# Editing a nanobody against an Hpt domain-containing protein

The target is an Hpt domain-containing protein: MIDWSRVDELRNEVCASDFTEVVDLFLEEVSDAIEILPRAAAQGELEQAMHFLKGSSASLGFRSFSVKCRNGEKMAAEGRASDIDLAELAIEFQRSKAAFLNGLGK

The starting nanobody, numbered sequentially rather than by an antibody scheme: EVQLVESGGGLVQAGGSLRLSCAASGSTIGENSLRWYRQAPGKQRELVASILGGGLTDYVDSVKGRFTISRDNAENTLYLQMNSLKPEDTAVYYCWDFDPFTSYKSYWGQGTQVTVSS

Backbone model:
């Protein structure tokens, strides 16, 4: 679910004092993007949205969520955007967020 | 050093239009998360409009249909087109930039005053 090796890389890429702030900004940005996915679908913008979510969630170490976003990107590129399960993506994000925050709390 | 400089504010009568600019230096706004906030006297700063990752735009309900957020990557500038202005739009407007790809930092502009008279 979480790529903790990537999380350690992110921690090293930022100043140690900034890590918590960077995490909070990433979580806010990804959460906001997920909330507008139904509108992205209505506007034919799901491929671009999935591409962003894939890249940004991978930066956070959300491996399983990022894989689902990559699959969604591929489905949209193949003209199957209507088949993307947006509710499943939202659930996977919440599971990933909970696992991530629990692992950081340790 | 990253700097965001807002401009284009001023005094305008209700029903008028203004175009705010936010020129970035020291970083490229590219595909960053970009937002306009505003703060009226005695109130908390509130979100007005955003360009989310992937280029999607979002607006607070009170400005939908009147305001348009956009960016020009060649000019490294974020814009807010404000039409059909109302006295309640009176505030200091701030731009905000977050780079989730390279710097992992966010920055605020210094603000530009918008005053809408009846």
């Amino acid at each position: 679910m979480i790529d903790w090796s990537r999380v350690d890389e992110l921690r090293n890429e930022v100043c140690a004092s900034d890590f918590t702030e960077v995490v909070d900004l990433f979580l806010e940005e990804v959460s906001d993007a997920i909330e507008i996915l139904p509108r992205a679908a209505a506007q034919g913008e799901l491929e671009q949205a999935m591409h962003f979510l894939k890249g940004s969630s991978a930066s956070l170490g959300f491996r399983s969520f990022s894989v689902k976003c990559r699959n969604g990107e591929k489905m949209a590129a193949e003209g199957r955007a209507s088949d993307i399960d947006l509710a499943e993506l939202a659930i996977e994000f919440q599971r990933s967020k909970a696992a991530f925050l629990n692992g950081l709390g340790k | 050093e990253v700097q965001l400089v807002e401009s284009g504010g001023g005094l305008v009568q209700a029903g008028g239009s203004l175009r705010l600019s936010c020129a970035a230096s020291g970083s490229t706004i590219g595909e960053n998360s970009l937002r306009w906030y505003r703060q009226a006297p005695g109130k908390q700063r509130e979100l007005v409009a955003s360009i989310l990752g992937g280029g999607l735009t979002d607006y607070v309900d009170s400005v939908k249909g009147r305001f348009t957020i956009s960016r020009d990557n060649a000019e490294n500038t974020l814009y807010l087109q404000m039409n059909s202005l109302k006295p309640e739009d009176t505030a200091v407007y701030y731009c905000w930039d977050f780079d989730p790809f390279t710097s992992y930092k966010s920055y605020w502009g210094q603000g530009t005053q918008v005053t809408v008279s009846s």

Every structure and binding outcome described here is computed, and none has been measured.

## 1. Asp58 to Lys and Pro100 to Leu

The first variant changes the nanobody's Asp58 to Lys in CDR2 and Pro100 to Leu in CDR3, and comes out ahead in the prediction. Asp58 pairs with target Arg39, whereas lysine forms salt bridges with the target's Asp32 and Glu35. Proline only grazes the target, while leucine rests against its Phe26, Glu29 and Phe52. Either edit could explain the gain, and both enter the template, the best design so far.

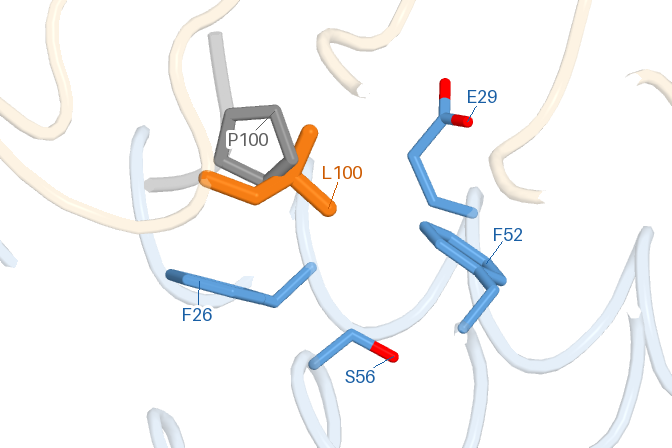
Pro100 to Leu, with the old side chain gray, the new one orange, and target Phe26, Glu29, Phe52 and Ser56 blue. Throughout, dashed lines are the polar contacts of just the one model drawn; some don't hold up in repeat predictions, and the text doesn't count them.

## 2. Glu31 to Asn and Leu100 to Val

Changing Glu31 to Asn in CDR1 and Leu100 to Val makes the modelled interaction much weaker. The nanobody can no longer be placed reliably. Its Glu31 has no lasting contact to lose, so valine may be too short to replace leucine, though neither edit is tested alone.

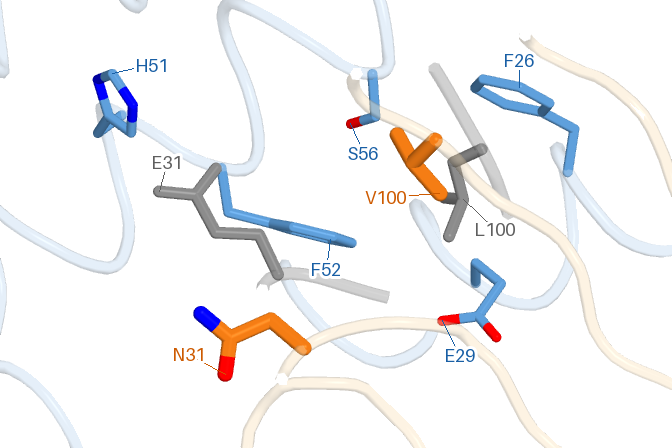
Leu100 to Val and Glu31 to Asn, with target Phe26, Glu29, His51 and Phe52.

## 3. Arg35 to Tyr

With Arg35 to Tyr in CDR1, the variant falls far behind in the prediction. The template's arginine forms salt bridges with target Glu28 and Glu29. Tyrosine has no positive charge to offer these acids, which may be why no dependable binding arrangement emerges.

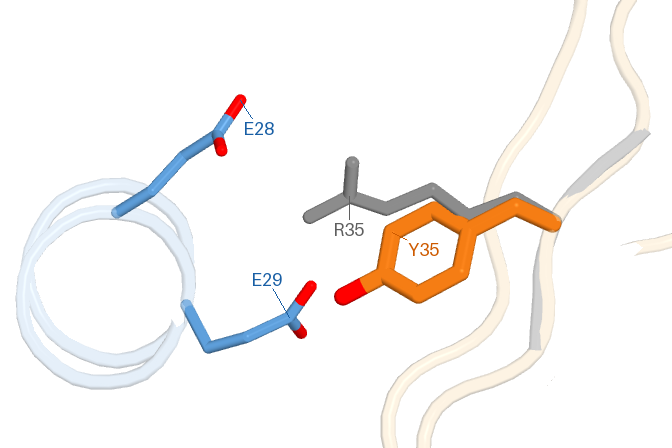
Arg35 to Tyr, overlaid on the template's pose, beside target Glu28 and Glu29.

## 4. Glu31 to Val and Leu100 to Ile

Pairing Glu31 to Val with Leu100 to Ile is expected to give a much weaker binder. Its placement on the target is uncertain. Isoleucine matches leucine in size but, like valine, branches next to the backbone, so shape may matter against target Phe26 and Phe52. However, this variant and variant 2 both lose the nanobody's Glu31, which could matter indirectly.

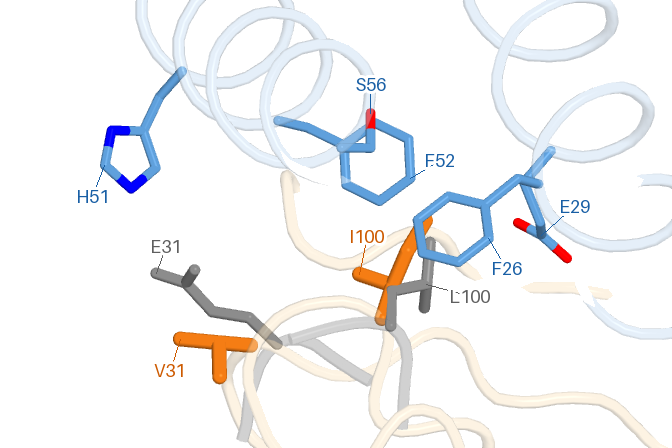
Leu100 to Ile and Glu31 to Val, with target Phe26, Glu29, His51 and Phe52.

## 5. Gly53 to Lys

The edit Gly53 to Lys in CDR2 weakens the modelled interaction. Glycine only brushes target Phe52; lysine leans on it and makes a backbone hydrogen bond with target Glu29. But the nanobody shifts. Despite new contacts elsewhere, its Arg35, Leu52 and Leu56 part from target Glu29, Ala33 and Ile36, respectively. Making room for lysine seems to cost more than it returns.

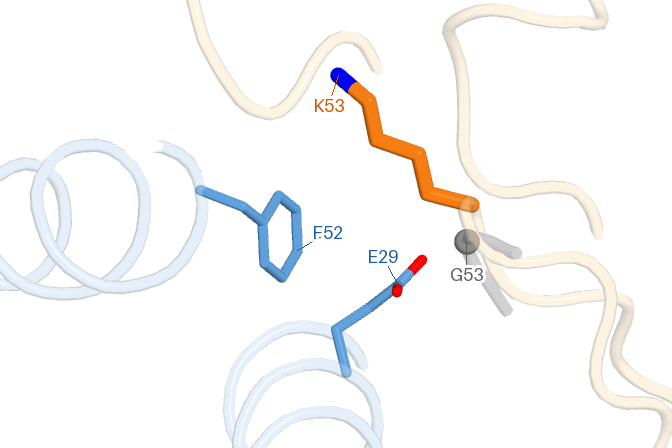
Gly53 to Lys near target Glu29 and Phe52, with the old binder overlaid on the new pose.

## 6. Leu52 to Phe and Gly55 to Asn

Together, Leu52 to Phe and Gly55 to Asn in CDR2 strengthen the modelled interaction. The new ring keeps leucine's contacts with target Asp32 and Ala33, and also reaches the target's Ile36 and its own Phe52. Nanobody Asn55 skims target Gln48, which neighbouring Leu56 now meets too. Broader hydrophobic packing is a plausible cause, although the edits are not separated. Both join the template.

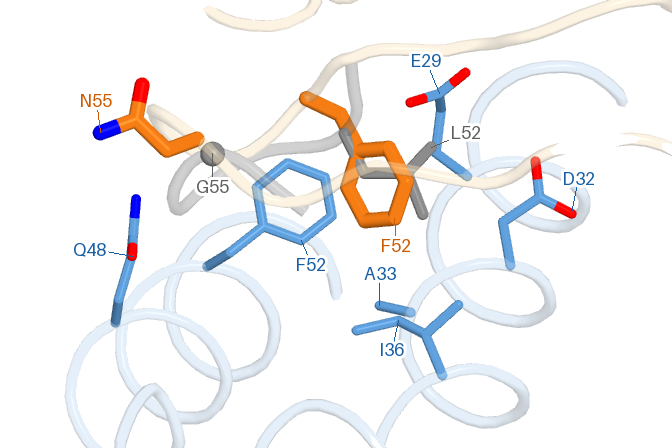
Leu52 to Phe and Gly55 to Asn, with target Asp32, Ala33, Ile36, Gln48 and Phe52.

## 7. Gly53 to Arg

Switching Gly53 to Arg leaves the variant far behind in the prediction. In the current template, this glycine makes a backbone hydrogen bond with target Gln48; with arginine, no convincing complex forms. Taken with the lysine result, this suggests the turn has little tolerance for a long, positive side chain.

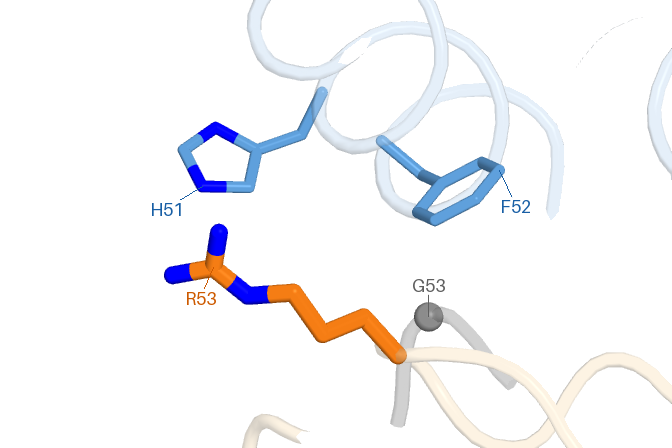
Gly53 to Arg, with target His51 and Phe52.

## 8. Ser33 to Glu and Ser106 to Arg

This variant carries Ser33 to Glu in CDR1 and Ser106 to Arg in CDR3, and is expected to bind far more weakly. Ser33 hydrogen-bonds to target Glu29, whereas glutamate puts a like charge beside it. The nanobody's Arg35 also loses its bridge to that acid, and its Lys58 lets go of target Glu35.

Arg106 gains salt bridges with target Asp18 and Glu21, where serine makes little contact. Repulsion at position 33 probably outweighs that addition.

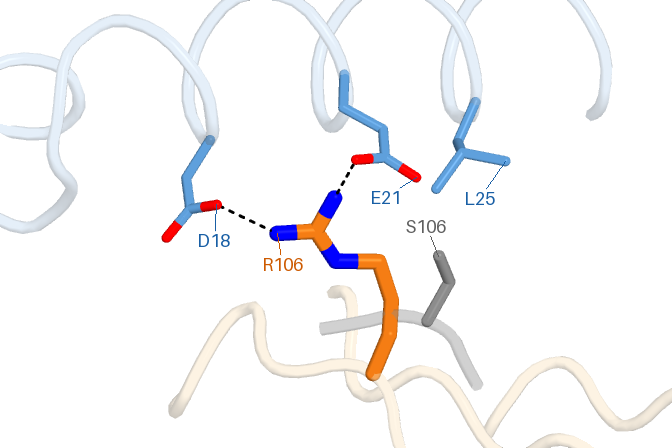
Ser106 to Arg, with target Asp18, Glu21 and Leu25.

## 9. Arg35 to Trp

After the edit Arg35 to Trp, the modelled interaction gets much weaker. As with tyrosine, the nanobody has no trustworthy placement. Aromatic bulk appears to be no substitute for a positive charge facing target Glu28 and Glu29.

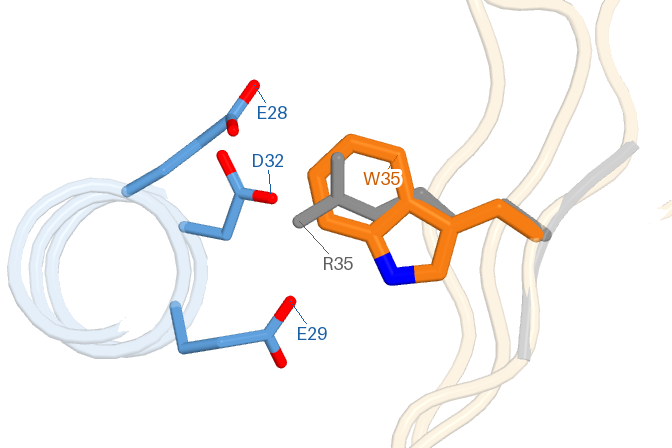
Arg35 to Trp, overlaid on the template's pose, near target Glu28, Glu29 and Asp32.

## 10. Asn55 to His and Ser106 to Val

Combining Asn55 to His with Ser106 to Val leaves the prediction about level. Histidine engages more than asparagine, hydrogen-bonding to target Glu45 and lying against target Gln48, but nanobody Leu56 loses its contact with that glutamine. Val106, like serine, hardly reaches the target. The gains and losses may cancel, and the template stays unchanged.

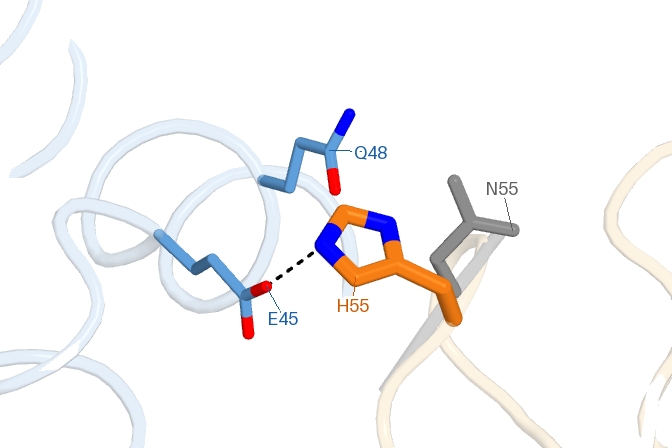
Asn55 to His, with target Glu45 and Gln48.

## 11. Phe98 to Trp

The single edit Phe98 to Trp in CDR3 is expected to make a stronger binder. Tryptophan preserves phenylalanine's packing against target Leu25 and Phe26 and extends to target Glu29. The larger ring system probably helps by covering more of this helix. Trp98 is carried forward.

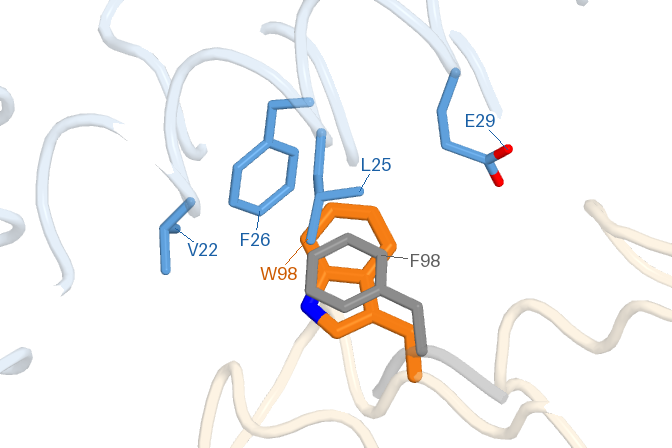
Phe98 to Trp, with target Val22, Leu25, Phe26 and Glu29.

## 12. Tyr104 to Thr

Changing Tyr104 to Thr in CDR3 sharply weakens the modelled interaction. Tyrosine nestles among the target's Leu10, Glu13, Val14, Val22 and Phe26, and hydrogen-bonds to its Arg6 and Glu13. Threonine retains only the Val14 contact. It also has a hydroxyl, but seems too short to fill the site or reach the polar partners.

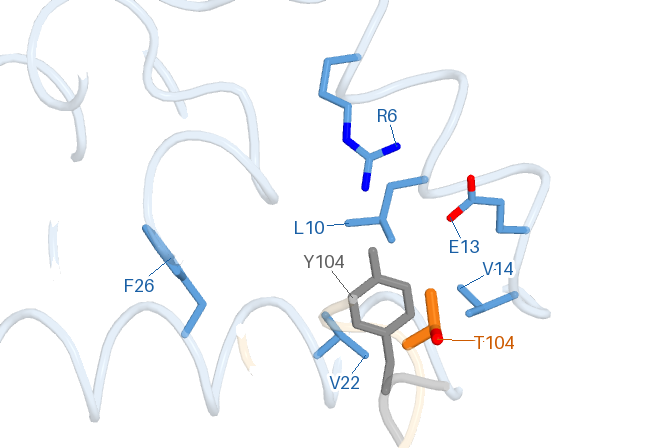
Tyr104 to Thr, with target Arg6, Leu10, Glu13, Val14, Val22 and Phe26.

## 13. Ser33 to Asn and Lys58 to Arg

With Ser33 to Asn and Lys58 to Arg, the variant comes out behind in the prediction. Asn33 keeps the hydrogen bond to target Glu29 and adds contact with target Phe52. Arg58 keeps the bridges to target Asp32 and Glu35 and reaches target Ile36.

Meanwhile, nanobody Phe52 loses target Asp32, and nanobody Leu100 loses target Phe52. The larger replacements may unsettle existing packing, but the mixed contacts give no clear explanation.

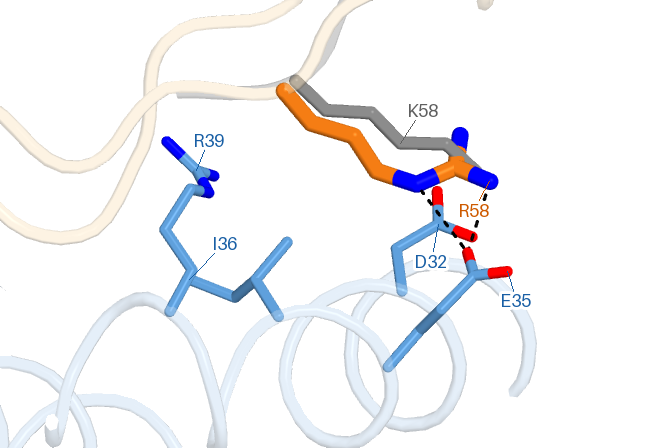
Lys58 to Arg, with target Asp32, Glu35, Ile36 and Arg39.

## 14. Tyr104 to Phe

Editing Tyr104 to Phe is expected to yield a weaker binder. The ring still meets target Leu10 and Val22, but the hydrogen bonds to target Arg6 and Glu13 disappear, along with the remaining packing. The setback is smaller than with threonine, suggesting that ring and hydroxyl each contribute.

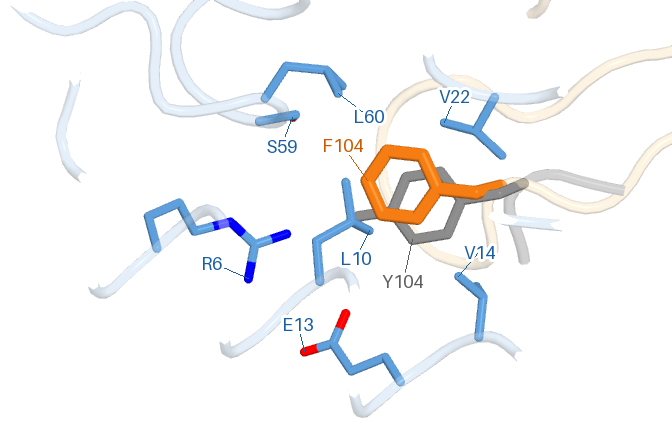
Tyr104 to Phe, with target Arg6, Leu10, Glu13, Val14 and Val22.

## 15. Asn55 to Leu and Leu100 to Phe

When Asn55 to Leu accompanies Leu100 to Phe, the modelled interaction gets weaker. Leu55 settles against target Gln48, which asparagine only brushes. Phe100 stays on target Phe26 but trades the target's Phe52 for its Ser56. Exchanging an aromatic partner for a small polar one may be costly, though Leu55 could also contribute.

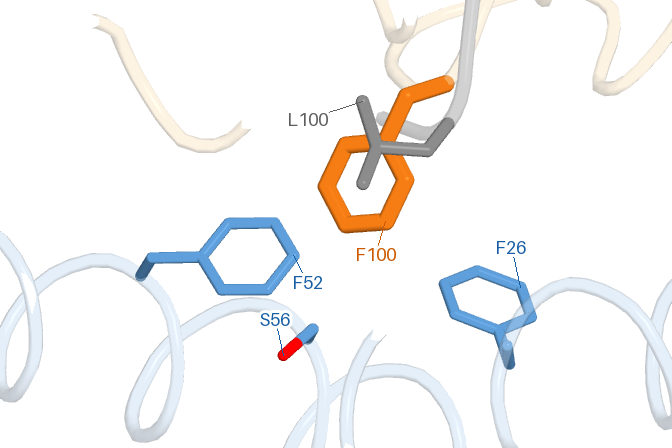
Leu100 to Phe, with target Phe26, Phe52 and Ser56.

## 16. Phe52 to Trp and Leu100 to Phe

Changing the nanobody's Phe52 to Trp and Leu100 to Phe puts it behind in the prediction. Trp52 gains a hydrogen bond to the backbone of target Glu29 but gives up target Ile36, and nanobody Lys58 loses its bridge to target Glu35. Phe100 again leaves target Phe52. That repeated loss casts suspicion on Phe100 without isolating its effect.

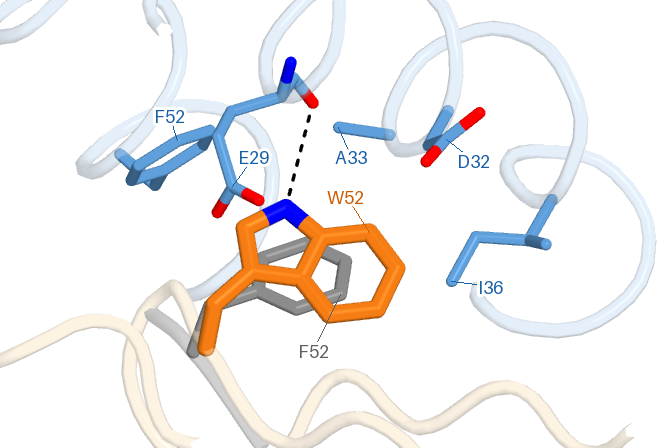
Nanobody Phe52 to Trp, with target Glu29, Asp32, Ala33, Ile36 and Phe52.

## The final design and what the target wants

The best design overall is variant 11: EVQLVESGGGLVQAGGSLRLSCAASGSTIGENSLRWYRQAPGKQRELVASIFGGNLTKYVDSVKGRFTISRDNAENTLYLQMNSLKPEDTAVYYCWDWDLFTSYKSYWGQGTQVTVSS

It carries Leu52 to Phe, Gly55 to Asn, Asp58 to Lys, Phe98 to Trp and Pro100 to Leu. It comes out far ahead of the starting nanobody in the prediction, with moderate confidence in the modelled interface.

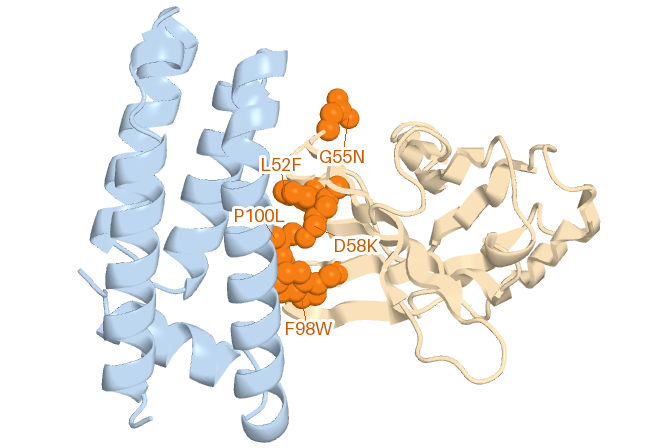
The final complex, with the target pale blue, the binder pale orange, and side chains that differ from the start as orange spheres.

The predictions favor positive charge along the target's acidic helix: binder Arg35 facing target Glu28 and Glu29, and binder Lys58 facing target Asp32 and Glu35. Nearby, a small, neutral hydrogen-bonding residue appears to suit binder position 33.

They also favor well-fitted hydrophobic side chains. The binder's Trp98 covers target Leu25 and Phe26, its Leu100 spans target Phe26 and Phe52, and its Phe52 meets target Ala33 and Ile36. Binder position 104 does best with tyrosine, which combines packing with hydrogen bonds.

In the binder, the predictions argue against aromatics at 35, long positive residues in place of Gly53, and removing Tyr104's ring or hydroxyl. An acid at 33 and Val, Ile or Phe at 100 also look unfavorable, though that evidence comes only from paired edits.